# Nanobody substitutions against a Lar family protein

The target is a bacterial restriction alleviation protein of the Lar family.

Target sequence: MLNKSSSFMCPVCGYPDLNEAPYDSFGCATYSICPCCGTEFGYDDSEVSHSVLREKWVNGGMKWWSEYLPSSTNWNPVRQLEEAGLASGK

Starting nanobody, numbered sequentially along the chain: EVQLVESGGGVVQPGGSLRLSCAASGFTFRKSYLAWYRQAAGIERELIASIDRRGSTDYVDSVKGRFTISRDNSENTMYLQMNSLRAEDTGLYYCARIRLLLGEAGYWGQGTLVTVSS

Structure prediction before any mutation:
Amino acid sequence: MLNKSSSFMCPVCGYPDLNEAPYDSFGCATYSICPCCGTEFGYDDSEVSHSVLREKWVNGGMKWWSEYLPSSTNWNPVRQLEEAGLASGK
Amino acid sequence: EVQLVESGGGVVQPGGSLRLSCAASGFTFRKSYLAWYRQAAGIERELIASIDRRGSTDYVDSVKGRFTISRDNSENTMYLQMNSLRAEDTGLYYCARIRLLLGEAGYWGQGTLVTVSS
Repeated sequence: MLNKSSSFMCPVCGYPDLNEAPYDSFGCATYSICPCCGTEFGYDDSEVSHSVLREKWVNGGMKWWSEYLPSSTNWNPVRQLEEAGLASGK
Repeated sequence: EVQLVESGGGVVQPGGSLRLSCAASGFTFRKSYLAWYRQAAGIERELIASIDRRGSTDYVDSVKGRFTISRDNSENTMYLQMNSLRAEDTGLYYCARIRLLLGEAGYWGQGTLVTVSS
């Protein structure tokens, strides 16, 4: 239970279990894709902030993106945002 | 490197049909959000049809029922079937890769010309 897996938080939607960092230690985008919001880091976020992308995802209904990695049965996107510190008045 | 290459444009009479193709490379095609835009002389390029990775489509009203966007993930190719063509459909047609949440083009092709002559 103790080993921190190589998990990273999505800066757009707050998904806590990315298996690859959105940016490497030099700040370069990895072009990985968040399974929750579908953001490809380096492409979708190249000209806008993550908070702008988050607003778009929220306004689009906070839909789970990936077909190959299903969400957990108890996945709650509002709680995910809250636990990530990304909620804005919800 | 990302490439989008349009083809299939040409000259047709009103009421005619054309099928445009967009051959894509340099990105994971099956996960992409794709669209067709058109540009008539003196007008800004405008979105006319889009298709998400699951095949769900959207169209502007002026082409609904006449144009059909589709994708073939095995060939990395997107299509636009254009039927019942009208003079106002004349223009340069571009395929584009859309940034998912922003809904705006991140990459463009070179365009293929469609001329509907009366």

All structures and binding effects here are computed estimates, untested by experiment.

## Arg97 to Ser

In the binder's CDR3 loop, Arg97 forms a salt bridge with target Glu40 and meets Tyr43 through packing and a backbone hydrogen bond. Is serine here a good or bad idea for binding?

Prediction: Bad idea; modeled binding drops sharply. No reliable bound arrangement emerges, probably because serine lacks the charge and reach to pair with Glu40.

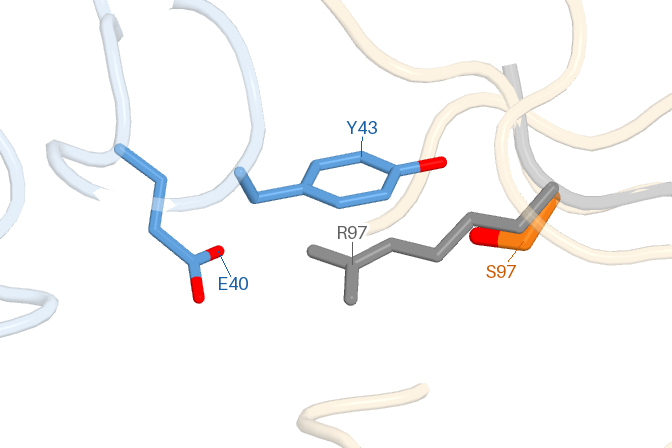
Arg97 to Ser overlaid on the baseline pose, with the old side chain gray, the new one orange, and target Glu40 and Tyr43 blue. Here and below, any dashes link polar atoms that lie close in one sampled model; only those that persist from model to model count as bonds in the text.

## Leu100 to Arg

Leu100 in CDR3 rests against target Gly38, and its backbone hydrogen-bonds to Asp44. With arginine here, would the complex be more or less stable?

Prediction: Less stable, with no dependable placement of the binder. A long, charged side chain may fit poorly beside Gly38.

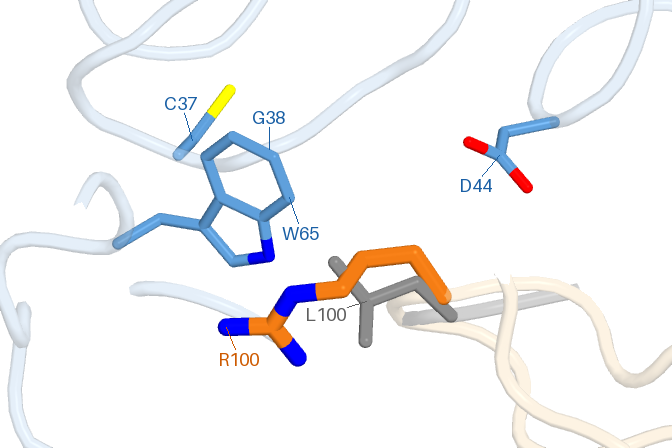
Leu100 to Arg, with target Cys37, Gly38, Asp44 and Trp65.

## Ile98 to Leu

Ile98 in CDR3 only grazes target Tyr43. What is the net effect of leucine here?

Prediction: A net gain in computed binding, and this design becomes the baseline. Leu98 makes a backbone hydrogen bond to Tyr43. Moving the side chain's branch away from the backbone may let the loop settle closer.

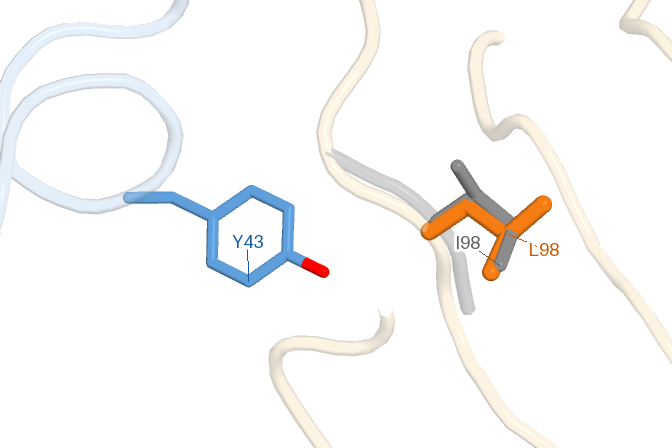
Ile98 to Leu, with target Tyr43.

## Arg99 to Val

The baseline's Arg99 lies against target Tyr43 and Asp44, hydrogen-bonding to Ser46 and the Tyr43 backbone. Is valine a good or bad idea?

Prediction: Bad idea; expected affinity falls steeply. The binder's position becomes uncertain, plausibly because valine's short, nonpolar side chain cannot supply those hydrogen bonds.

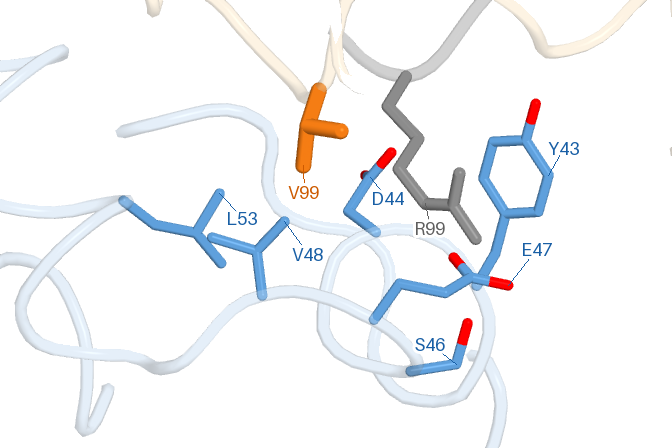
Arg99 to Val, with target Tyr43, Asp44, Ser46 and Glu47.

## Leu101 to Thr

Leu101 in CDR3 nestles against the target's helical residues Leu53 and Trp57. Would threonine make the complex more or less stable?

Prediction: Far less stable, without a well-defined interface. Threonine is shorter and more polar, so it likely covers this hydrophobic patch poorly.

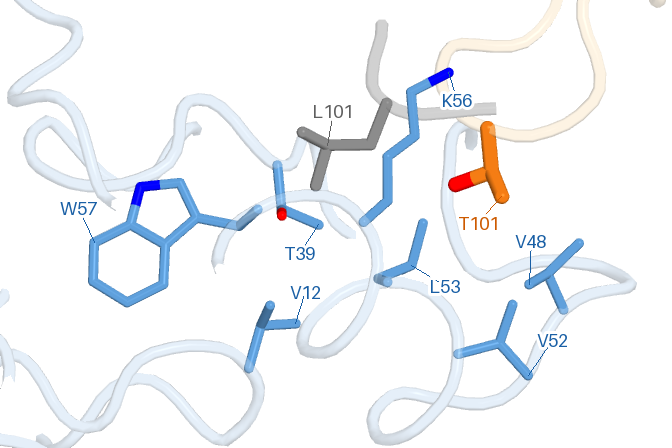
Leu101 to Thr, with target Val48, Leu53, Lys56 and Trp57.

## Leu100 to Pro

Binder Leu100 touches target Gly38 and bonds through its backbone to Asp44. What is the net effect of substituting proline?

Prediction: A large net loss in modeled binding, with the complex unresolved. Proline restricts the backbone and removes its amide hydrogen, either of which could disturb the link to Asp44.

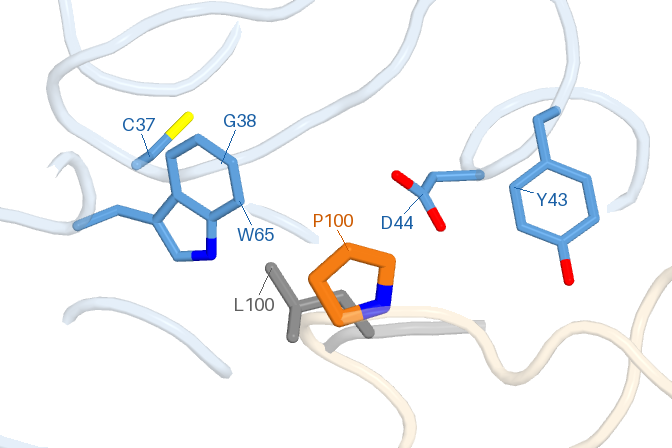
Leu100 to Pro, with target Gly38, Tyr43, Asp44 and Trp65.

## Gly106 to Trp

Gly106 in CDR3 makes only glancing contact with target Tyr43. Is tryptophan a good or bad idea?

Prediction: Bad idea; computed binding plunges, and no convincing fit appears. There may be no room for a large ring beside Tyr43.

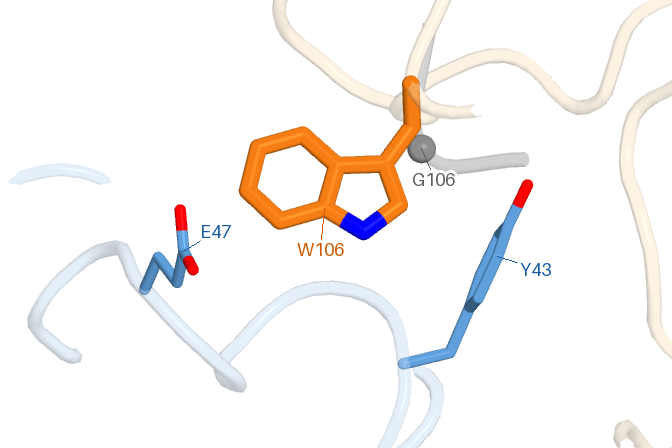
Gly106 to Trp, with target Tyr43 and Glu47.

## Gly106 to Val

If valine instead replaced binder Gly106, which brushes target Tyr43, would the complex be more or less stable?

Prediction: Much less stable, again without a trustworthy arrangement. Both substitutions fare poorly, suggesting that the loop needs glycine's tiny size or its backbone freedom.

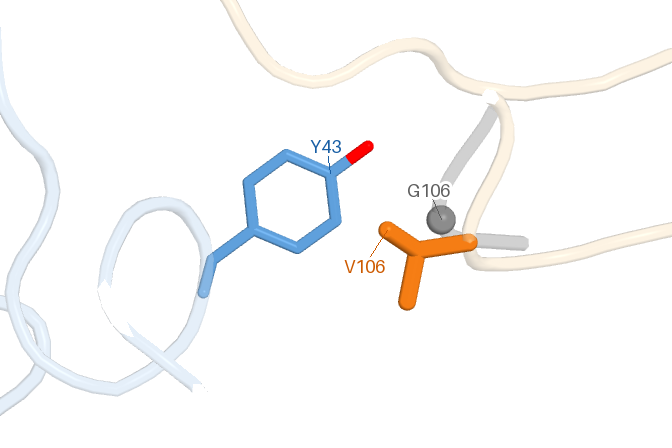
Gly106 to Val, with target Tyr43.

## Leu98 to Trp

The baseline's Leu98 hydrogen-bonds through its backbone to target Tyr43. What is the net effect of tryptophan here?

Prediction: A large net loss in expected binding, leaving the new contacts uncertain. The bulky ring may distort the loop that presents this backbone to Tyr43.

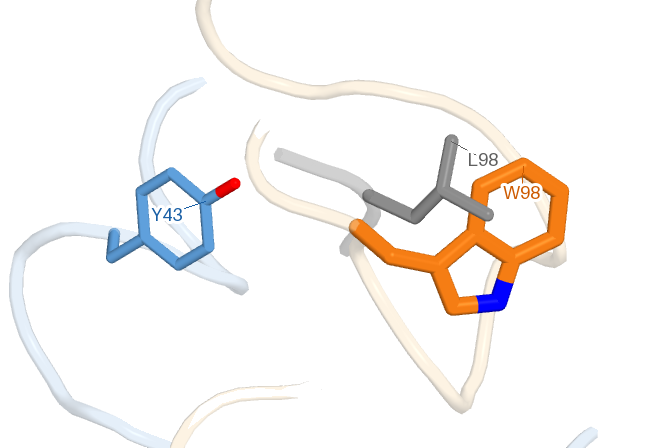
Leu98 to Trp, with target Tyr43.

## Arg54 to Lys

Arg54 in CDR2 leans on target Glu67 and forms a salt bridge with it. Is lysine a good or bad idea?

Prediction: Neither, really. Modeled binding holds about steady, and the baseline keeps arginine. Lys54 preserves both interactions, so positive charge seems to be what matters. Elsewhere, binder Arg99 loses its hydrogen bond to the target's Tyr43 backbone and its packing against Asp44, at no evident cost.

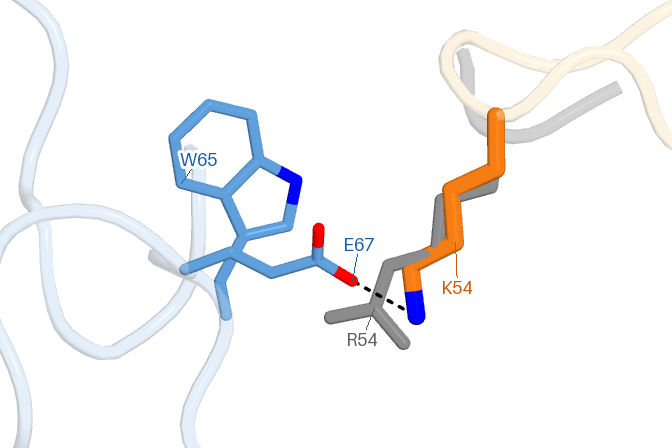
Arg54 to Lys, with target Trp65 and Glu67.

## Leu101 to Val

Binder Leu101 sits against target Leu53 and Trp57. Would valine leave the complex more or less stable?

Prediction: Far less stable, with no clear binding geometry. Valine is nonpolar but one carbon shorter, which suggests that hydrophobicity without reach is insufficient.

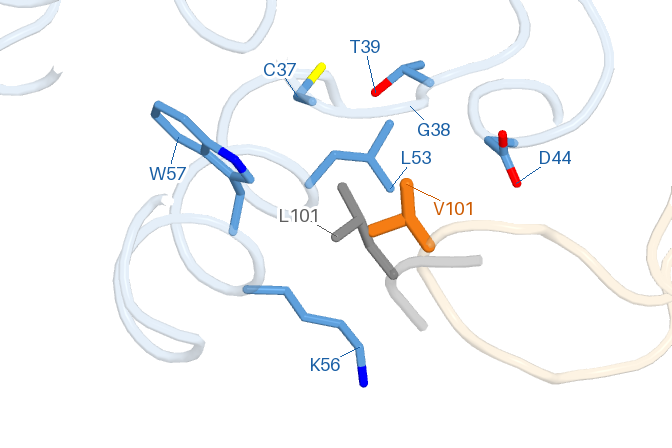
Leu101 to Val, with target Thr39, Leu53, Lys56 and Trp57.

## Arg97 to Tyr

Binder Arg97 pairs with target Glu40 and contacts Tyr43. What is the net effect of tyrosine in its place?

Prediction: A large net loss in computed binding, and the binder cannot be placed reliably. A ring might pack against Tyr43, but neutral tyrosine cannot replace the salt bridge.

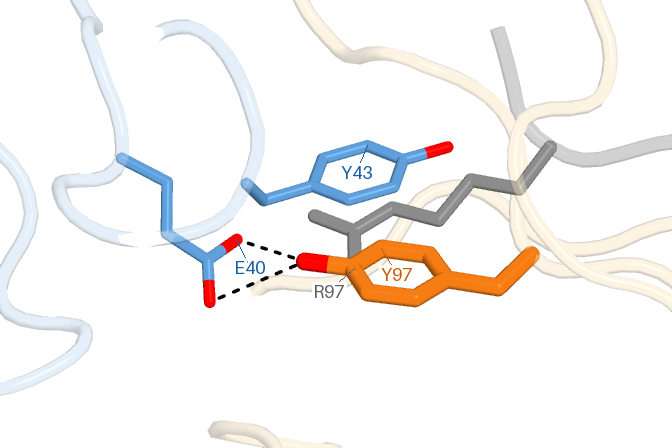
Arg97 to Tyr, with target Glu40 and Tyr43.

## Leu100 to Asn

Binder Leu100 covers target Gly38 while its backbone bonds to Asp44. Is asparagine a good or bad idea?

Prediction: Bad idea; expected affinity drops greatly, and the interface is ill-defined. Asparagine is near leucine's size but polar. Taken with arginine and proline, this suggests a need for nonpolar packing on an unconstrained backbone.

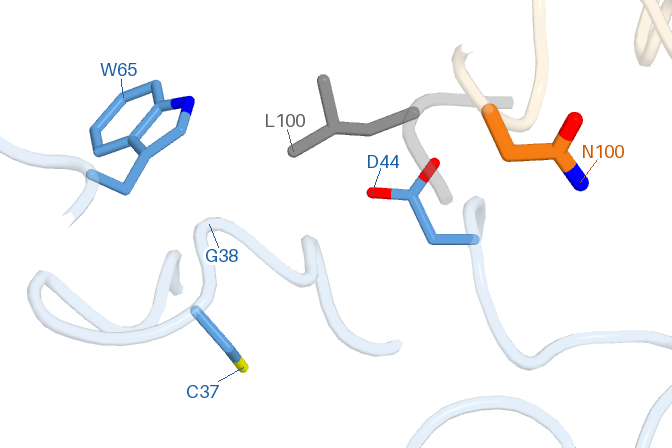
Leu100 to Asn overlaid on the baseline pose, with target Cys37, Gly38, Asp44 and Trp65.

## Leu101 to Ser

If serine replaced binder Leu101, which contacts target Leu53 and Trp57, would the complex be more or less stable?

Prediction: Much less stable, with no credible docking. Like threonine and valine, serine is probably too short to fill this site.

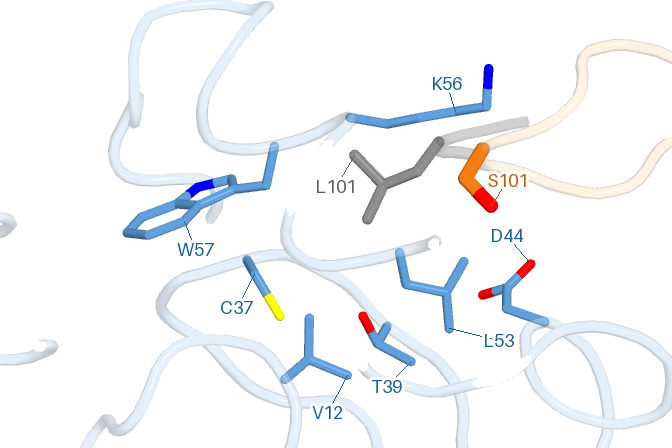
Leu101 to Ser, with target Val12, Leu53, Lys56 and Trp57.

## Arg97 to Phe

Binder Arg97 engages both Glu40 and Tyr43 on the target. What is the net effect of phenylalanine here?

Prediction: A large net loss in modeled binding, with the contacts undetermined. Serine, tyrosine and phenylalanine all remove the positive charge facing Glu40, a likely common cause.

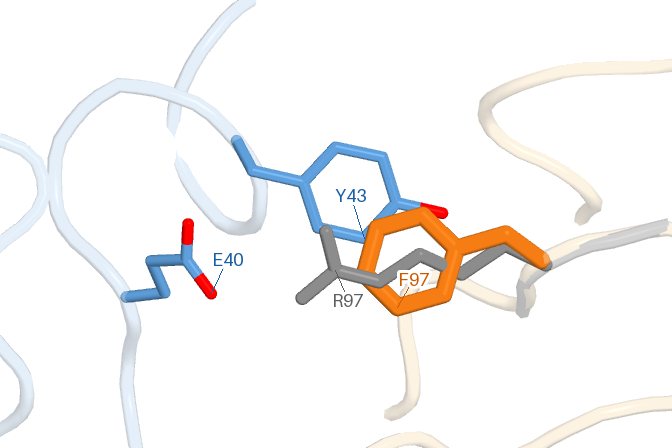
Arg97 to Phe overlaid on the baseline pose, with target Glu40 and Tyr43.

## Lys31 to Phe

Lys31 in CDR1 lies against target Trp65. Is phenylalanine a good or bad idea?

Prediction: Good idea; expected affinity rises, and Phe31 joins Leu98 in the baseline. The ring keeps the Trp65 contact and also reaches target Ile33 and Tyr68. This largely hydrophobic cluster probably suits an aromatic ring better than a charged chain.

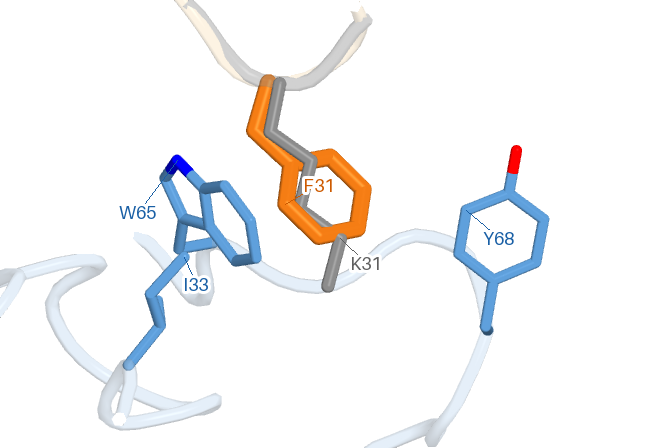
Lys31 to Phe, with target Ile33, Trp65 and Tyr68.

## Leu101 to Val, alongside Phe31

In this baseline, Leu101 still rests on target Leu53 and Trp57. Would valine now make the complex more or less stable?

Prediction: Far less stable, and the binder's placement is again doubtful. The added packing at Phe31 apparently cannot offset a shorter side chain here.

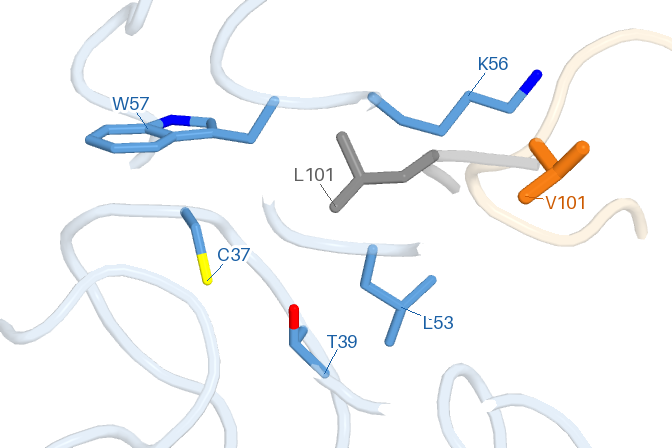
Leu101 to Val overlaid on the baseline pose, with target Leu53, Lys56 and Trp57.

## Arg53 to Tyr

Arg53 in CDR2 presses against target Trp65 and hydrogen-bonds to its backbone. What is the net effect of tyrosine here?

Prediction: A net gain in computed binding, so the substitution is kept. Tyr53 retains both interactions, adds a hydrogen bond to the target's Glu67 backbone and packs against Tyr68. Target Trp65 also gains a hydrogen bond from binder Arg54 to its backbone, and contact with binder Leu100. Tyrosine's ring and hydroxyl seem well matched to an aromatic loop with exposed backbone.

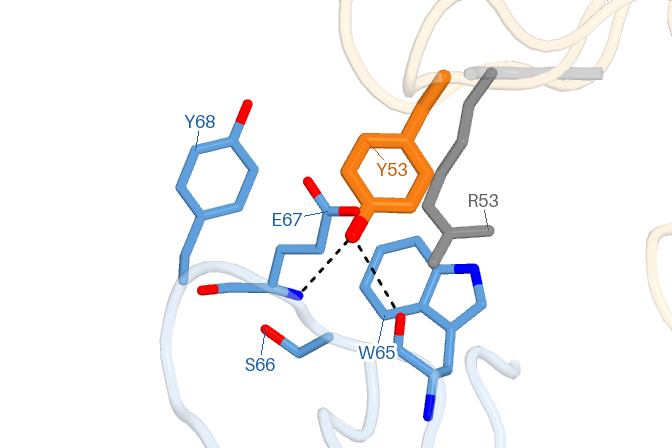
Arg53 to Tyr, with target Trp65, Ser66, Glu67 and Tyr68.

## Lys31 to Phe, Arg53 to Tyr and Ile98 to Leu together

The highest-ranked design carries these three substitutions. It is predicted to bind far better than the start, with a confidently modeled interface.

Final sequence: EVQLVESGGGVVQPGGSLRLSCAASGFTFRFSYLAWYRQAAGIERELIASIDYRGSTDYVDSVKGRFTISRDNSENTMYLQMNSLRAEDTGLYYCARLRLLLGEAGYWGQGTLVTVSS

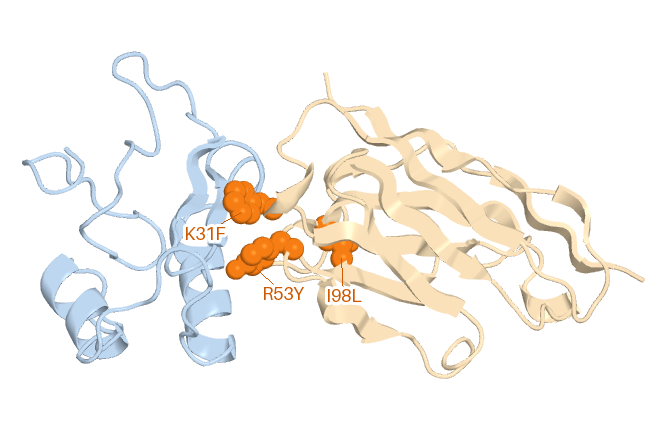
The whole final complex, with the target pale blue, the binder pale orange and the substituted side chains as orange spheres.

## What this target wants from a binder

The predictions favor a CDR3 that combines charge, backbone hydrogen bonds and hydrophobic packing. Arg97 pairs with target Glu40, and Arg99 offers a long hydrogen-bond donor to target Tyr43 and Ser46. Leucines at 98 and 100, with glycine at 106, present backbone to target Tyr43 and Asp44. Leu101 reaches target Leu53 and Trp57. Binder Leu102 and Tyr107 add packing, though neither is varied here.

Around target Trp65 and Tyr68, the models prefer aromatic side chains at binder positions 31 and 53, with either arginine or lysine at 54 facing target Glu67.

They disfavor removing the charge at 97, shortening 99 or 101, putting a bulky ring at 98, enlarging Gly106, and placing proline or a polar side chain at 100.